# Side-chain changes in a minibinder against a Parabacteroides nucleotidyltransferase

The target is a nucleotidyltransferase family protein from Parabacteroides, or possibly one domain of it. Its binding site spans a helix bearing both hydrophobic and acidic side chains, a neighboring strand and the loop that follows.

Target sequence: MYIQQAIRKDVNRFTTICREHGIKTLYAFGSSVTDQFNPETSDIDLLVEMEDMEPMERGEKLLSLWDKLEAFFHRKVDLLTQKATTNPFLLQSINVTKLLLYDNQRKKVLI

Starting minibinder, 64 residues: NNKRSEEEEEEFMRKILERIERLLESMKKNADSGGPSESEIQKMIELIPLFMVVIKRREEEEEQ

Structure prediction before any mutation:
Amino acid sequence: MYIQQAIRKDVNRFTTICREHGIKTLYAFGSSVTDQFNPETSDIDLLVEMEDMEPMERGEKLLSLWDKLEAFFHRKVDLLTQKATTNPFLLQSINVTKLLLYDNQRKKVLI
Amino acid sequence: NNKRSEEEEEEFMRKILERIERLLESMKKNADSGGPSESEIQKMIELIPLFMVVIKRREEEEEQ
């Protein structure tokens, strides 16, 4: 799969990005984890759960994370948070395809 | 003790607005072809409250 191969090319940089931004978990979902991903045109869909923190600090880290992930993958990233994602049809679609990329309790990339 | 400066708040707001503008351009391009995606709508829902955090902090500071 594209996303796993992209991370594997520079796993240390990806891990550093995740560690610096106060996240609990990061998932990929949707076309990003399927064979229908088009390397020329597809965006990367990610779902993040952030640690509890002061609201403005959380916003700053979310925006920084978003910029860093787009730089890492060299393409647009659609970054959603679990706290704000309440549409049940969208949640069901995410849960069917989601792939865990990073977990704070392990402080490492899981692929 | 380090509180955020007005410059840091302005930069935060500028980055939020930049993301909103990019998202609106994407949604406009998709309007005639089936409309904005569910993820585009969800991203807008996430960005607007971040902007409101700064506005509320400024209102509280002005009322003090």

The binder meets this site mainly with two helices. Every structure and binding outcome here is a computer prediction, not a measurement. Each mutant is built from the current lead, initially the starting design, and compared with it. Changes always refer to binder residues.

## 1. R22S, L47E and V54L

Arg22 in helix 1 forms a salt bridge with target Glu70. In helix 2, Leu47 rests on target Trp66 and Val54 grazes Met56. Predicted affinity is lower, and the mutant has no reliable placement. Losing a charge pair and putting a carboxylate against an aromatic ring could both hurt.

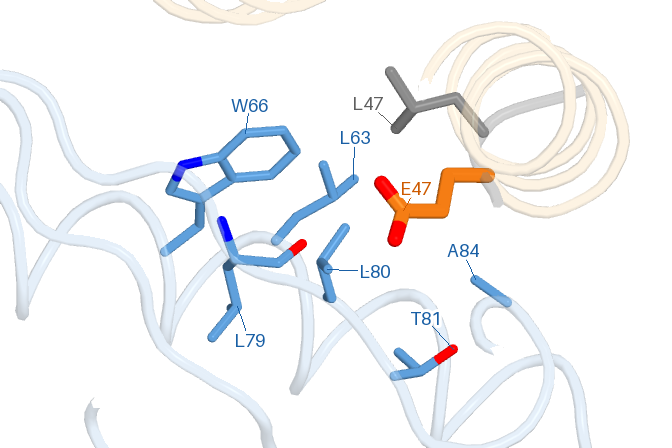
L47E near Leu63, Trp66 and Leu80, with the old side chain gray, the new one orange and target residues blue. Each close-up shows one of several predicted models, with close polar atoms joined by dashes; the discussion ignores those that don't recur across predictions.

## 2. E9D, F12L and R19Y

In helix 1, Glu9 brushes target Met56, while Phe12 lies across Met56, Gly59, Glu60 and Leu63. Arg19 leans on the target's Trp66 and pairs with its Asp67 and Glu70. Computed binding goes down, leaving the pose uncertain. Tyrosine cannot replace arginine's salt bridges, which is one plausible cause.

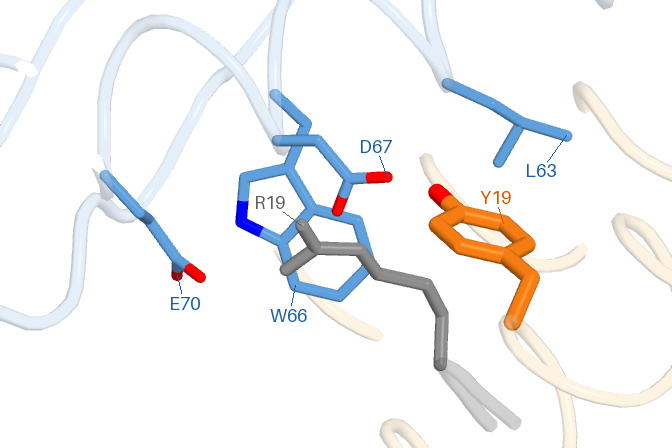
R19Y beside target Trp66, Asp67 and Glu70.

## 3. R4V, R19Y and K43R

Arg4, in the N-terminal loop, contacts target Met56 and pairs with Glu60. Arg19 bridges to the target's acids, and Lys43 in helix 2 lies on target Trp66 and pairs with Asp78. The result is a predicted loss, with no dependable pose. Removing two positive charges facing an acidic helix may be responsible.

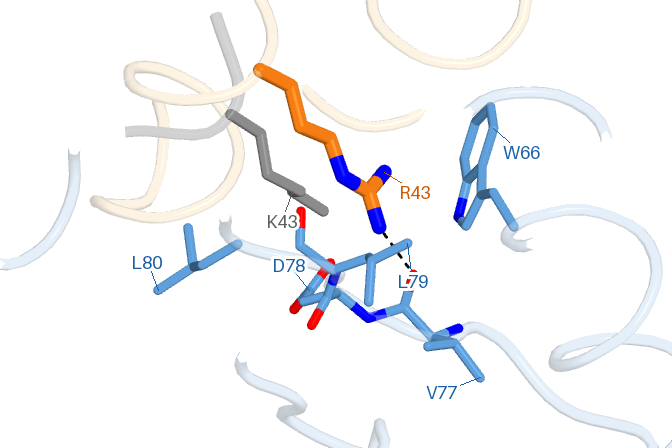
K43R near target Trp66, Asp78 and Leu80.

## 4. F12Q and R22Y

Phe12 covers the target helix around Gly59, and Arg22 pairs with target Glu70. Predicted affinity is lower, and the model cannot place the mutant with confidence. Glutamine may be too polar for this patch, and tyrosine gives up a salt bridge.

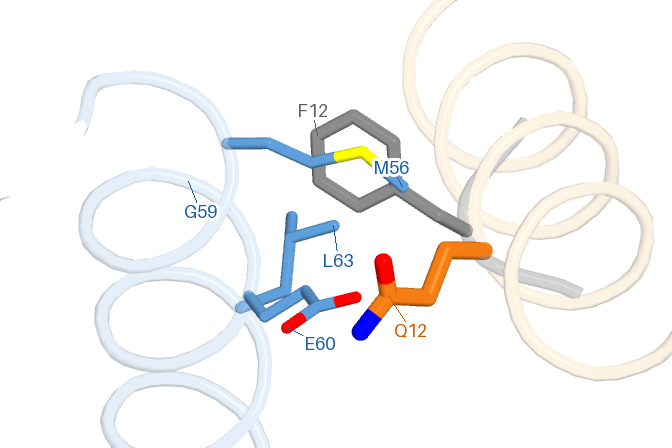
F12Q, overlaid on the earlier design's pose, with target Met56, Gly59, Glu60 and Leu63.

## 5. S39G and R57Y

In helix 2, Ser39 only skims target Asp78 and Leu80, while Arg57 pairs with Glu54 and touches Met56. Computed binding falls, again without a trustworthy pose. Glycine may loosen the helix, though its effect cannot be separated from the tyrosine's. The starting design remains the current lead.

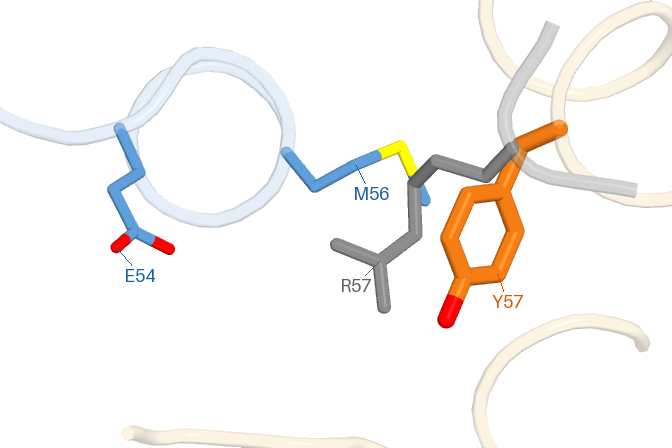
R57Y beside target Glu54 and Met56.

## 6. S39T and K43I

Ser39 sits at the edge of the target strand, and Lys43 lies against target Trp66 and Asp78, forming a salt bridge with the latter. Predicted affinity is much higher, and this mutant becomes the current lead.

Thr39 now settles against target Asp78 and Leu80, and Ile43 touches both as well as Trp66. Binder Ser26 gains a hydrogen bond to target Lys76, and binder Glu38 reaches Asn87. Together, the branched side chains probably bury enough nonpolar surface to outweigh the lost charge pair.

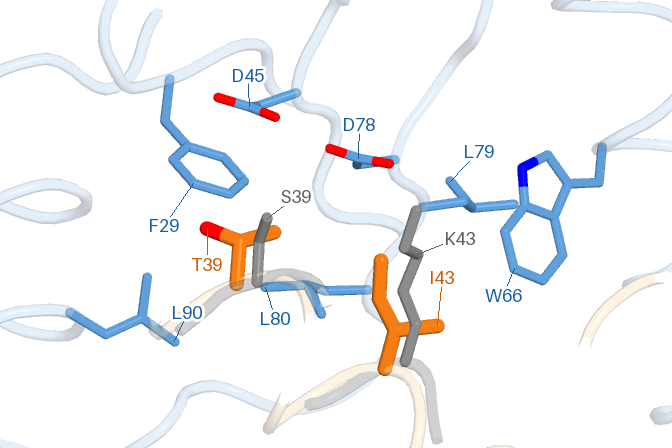
K43I and S39T against target Trp66, Asp78 and Leu80.

## 7. Q42S, V53I and R57I

Along helix 2, Gln42 touches target Leu80, Ala84 and Leu90, Val53 meets Pro55 and Met56, and Arg57 pairs with Glu54. Computed binding goes down.

Ile53 keeps valine's partners, but Ser42 reaches only target Leu80, Ile57 hardly meets Met56, and binder Glu38 no longer rests against Asn87. Serine may be too short to cover this region.

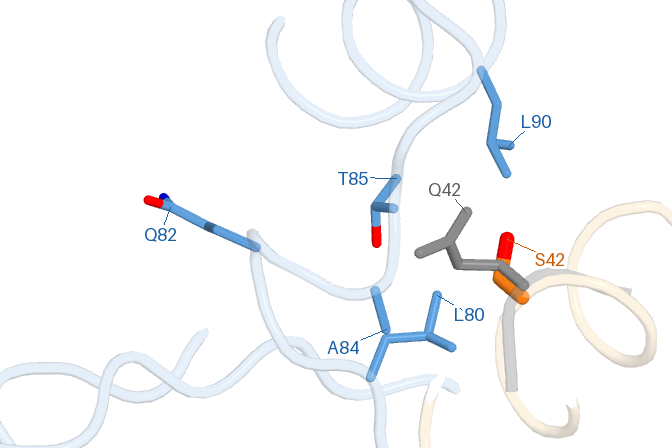
Q42S with target Leu80, Ala84, Thr85 and Leu90.

## 8. E38K and E40R

Near the start of helix 2, Glu38 hydrogen-bonds to target Asn87, and Glu40 lies just within reach of Lys76. The predicted loss is large, and no convincing pose emerges. The charge reversals may disrupt the Asn87 bond and repel Lys76.

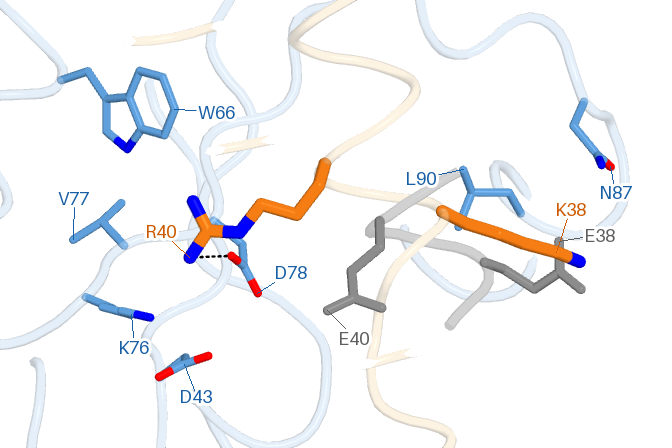
E40R and E38K near target Lys76, Asp78, Asn87 and Leu90.

## 9. F12W, E38D and E46Q

Phe12 lies on the target helix and Glu38 bonds to target Asn87. Glu46, in helix 2, hydrogen-bonds to the backbone of target Thr81 and Gln82 and to the Thr81 side chain. Computed binding drops sharply.

Trp12 retains phenylalanine's partners, but the shorter Asp38 loses the Asn87 bond. Gln46 bonds instead to the backbone of target Leu79 and Thr81, and binder Arg57 loses its salt bridge. Both original glutamates may have the reach and acceptor geometry this region needs.

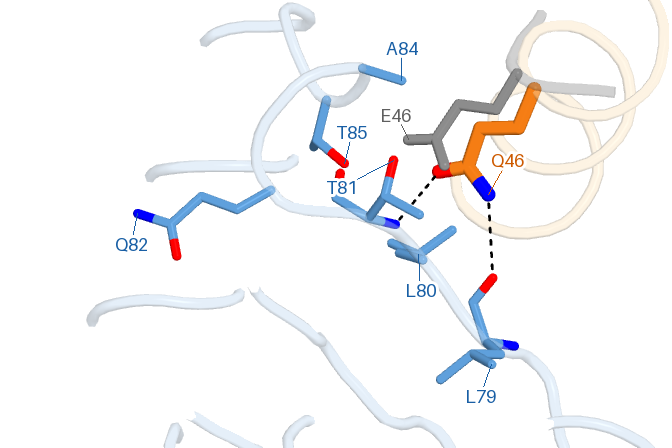
E46Q beside target Leu79, Leu80, Thr81 and Gln82.

## 10. E38L and R57H

Glu38 bonds to target Asn87, while Arg57, far along the same helix, pairs with Glu54. Predicted affinity is lower. Leu38 turns to target Leu90, and His57 makes only glancing contact with Met56. The new nonpolar contact apparently does not repay the lost polar ones.

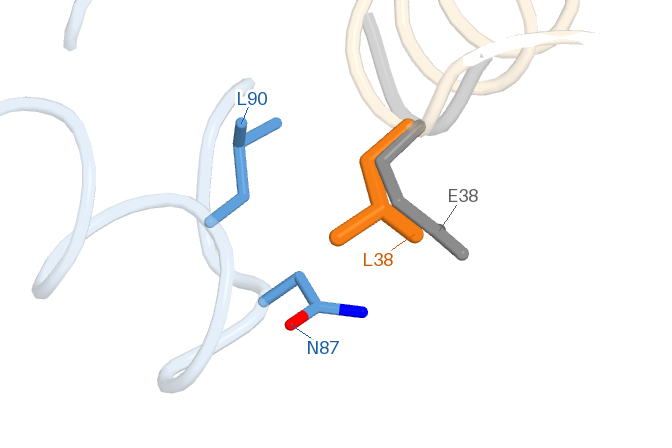
E38L with target Asn87 and Leu90.

## 11. R4Y, K15H and E61K

Arg4 pairs with target Glu54 and Glu60 and touches Met56. Lys15 in helix 1 grazes target Leu63 and Asp67, and Glu61 has no consistent partner. Computed binding goes up, making this the current lead.

Tyr4 lies along target Met56, Glu57 and Glu60. His15 rests on target Leu63 and hydrogen-bonds to Asp67, while Lys61 stays clear. The two rings may fit the helix better than flexible chains, offsetting the loss of Arg4's salt bridges and Ser26's hydrogen bond.

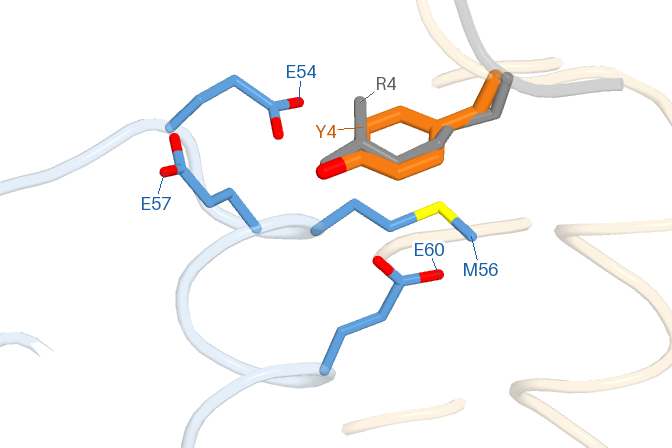
R4Y near target Glu54, Met56, Glu57 and Glu60.

## 12. E38L and V54I

Glu38 still bonds to target Asn87, whereas Val54 makes no lasting contact. Predicted affinity is far lower, and the placement becomes unreliable. Every mutant replacing Glu38 has fared worse, suggesting its hydrogen bond matters, although none changes it alone.

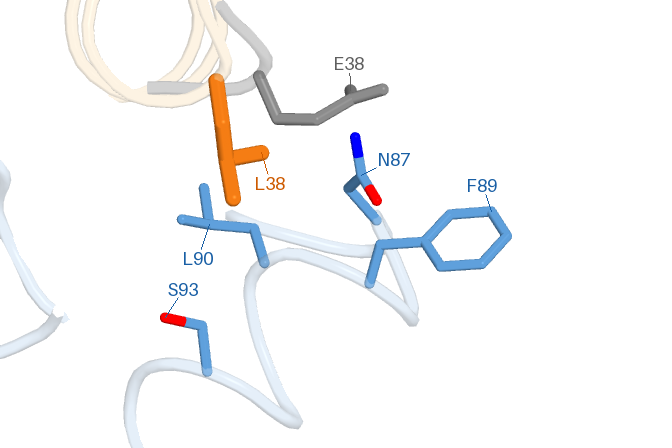
E38L, overlaid on the earlier design's pose, near target Asn87, Phe89 and Leu90.

## 13. F12H, R19K and V53T

Phe12 and Val53 both touch target Met56, and Arg19 spans Trp66, Asp67 and Glu70. A large predicted loss follows, with no well-defined pose. Histidine and threonine bring polarity to nonpolar contacts, and lysine may not engage both acids as arginine's broad guanidinium group does.

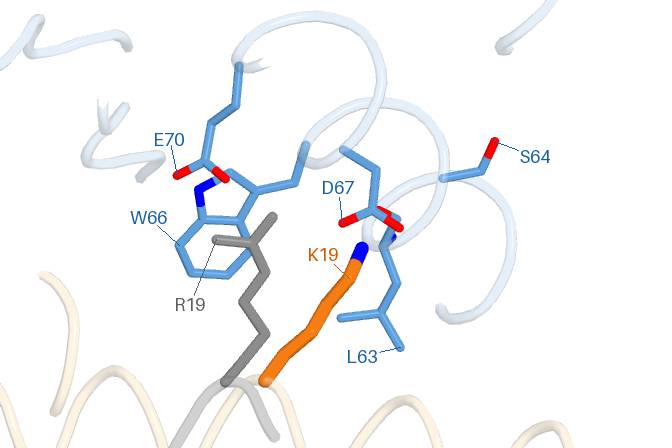
R19K, overlaid on the earlier design's pose, with target Trp66, Asp67 and Glu70.

## 14. E9I, F12L and I55A

Glu9 now rests on target Met56, Phe12 stretches from Met56 to Leu63, and Ile55 in helix 2 has no regular partner. Predicted affinity is higher, and this mutant takes over as the current lead.

Ile9 only brushes the target and Ala55 stays away. Leu12 keeps target Met56 and Glu60, while binder Ile16 and Leu50 gain contacts with Leu63 and Gly59, respectively. The smaller leucine may let its neighbors settle closer. F12L also appears in mutant 2, so that loss may reflect its companion changes or the earlier background.

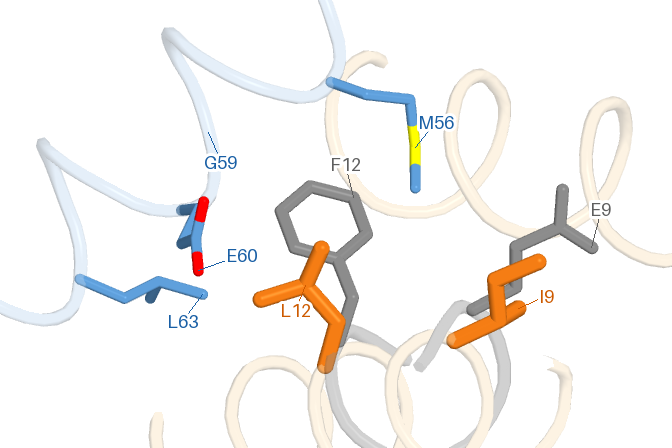
F12L and E9I with target Met56, Gly59, Glu60 and Leu63.

## 15. E40Q, R57I and R58Y

Glu40 skims target Lys76, Arg57 pairs with Glu54 and touches Met56, and Arg58 has no steady partner. Computed binding is essentially unchanged, so the current lead stays.

Gln40 remains peripheral, Ile57 keeps target Met56 and Tyr58 finds no partner. Binder Leu12 and Arg19 gain contacts while Tyr4 loses some. The Glu54 salt bridge seems dispensable here, which cautions against blaming position 57 for earlier losses.

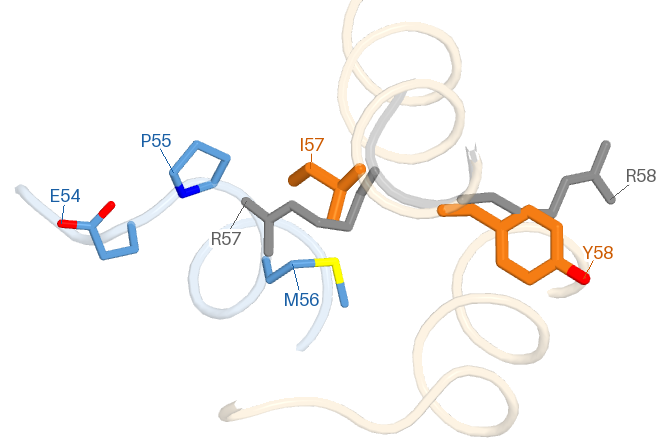
R57I and R58Y near target Glu54, Pro55 and Met56.

## 16. H15V, I43F and E46V

His15 bonds to target Asp67, Ile43 sits against Trp66, Asp78 and Leu80, and Glu46 bonds to Thr81 and Gln82. Predicted affinity is much lower.

Val15 keeps only target Leu63, Val46 barely reaches the surface, and binder Tyr4 loses its bond to the Glu57 backbone. Phe43 adds target Leu79, but that probably cannot make up for the hydrogen bonds that valine is unable to form.

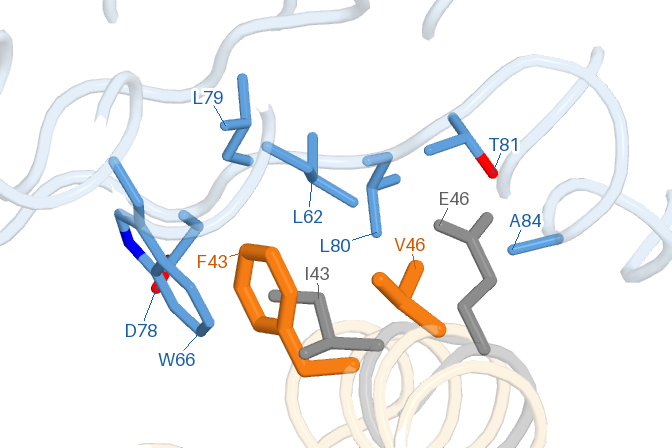
I43F and E46V near target Trp66, Asp78, Leu80 and Thr81.

## The resulting design and what the target favors

Mutant 14 is the best overall, carrying R4Y, E9I, F12L, K15H, S39T, K43I, I55A and E61K. Its interface is modelled with confidence, and its predicted affinity is far higher than the starting design's.

Final sequence: NNKYSEEEIEELMRHILERIERLLESMKKNADSGGPSETEIQIMIELIPLFMVVAKRREEKEEQ

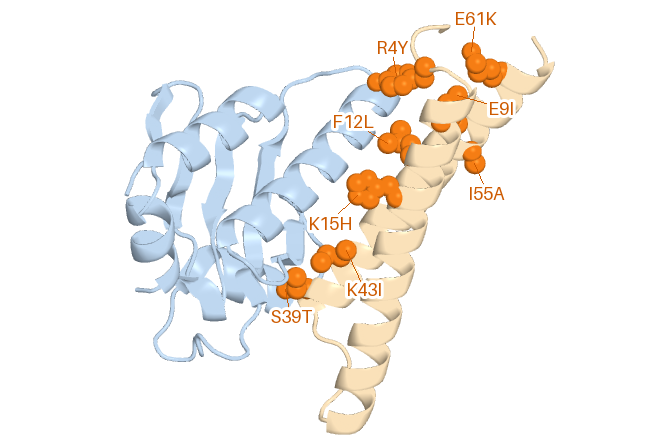
The final complex, with the target pale blue, the binder pale orange and side chains that differ from the start as orange spheres.

The predictions favor close nonpolar packing surrounded by well-placed polar contacts, though changes made in groups leave individual contributions uncertain. Binder Thr39, Ile43 and Leu47 cover the region around target Trp66 and Leu80, where compact branched side chains do well. Tyr4, Leu12, Ile16, Leu50 and Val53 supply aromatic or aliphatic surface along the target helix from Pro55 to Leu63.

Facing target Asp67 and Glu70, the favored binder residues are a hydrogen-bonding histidine at 15 and arginines at 19 and 22. The target's loop favors long polar side chains: Glu46 for Thr81 and Gln82, Gln42 for Gln82 and Thr85, and Glu38 for Asn87.

The predictions argue against shortening those polar side chains or making them hydrophobic, reversing the charges at binder positions 38 and 40, and adding polarity at 12, 47 or 53. Salt bridges at 4, 43 and 57 appear replaceable, whereas every mutant that alters Arg19 or Arg22 has lower predicted affinity.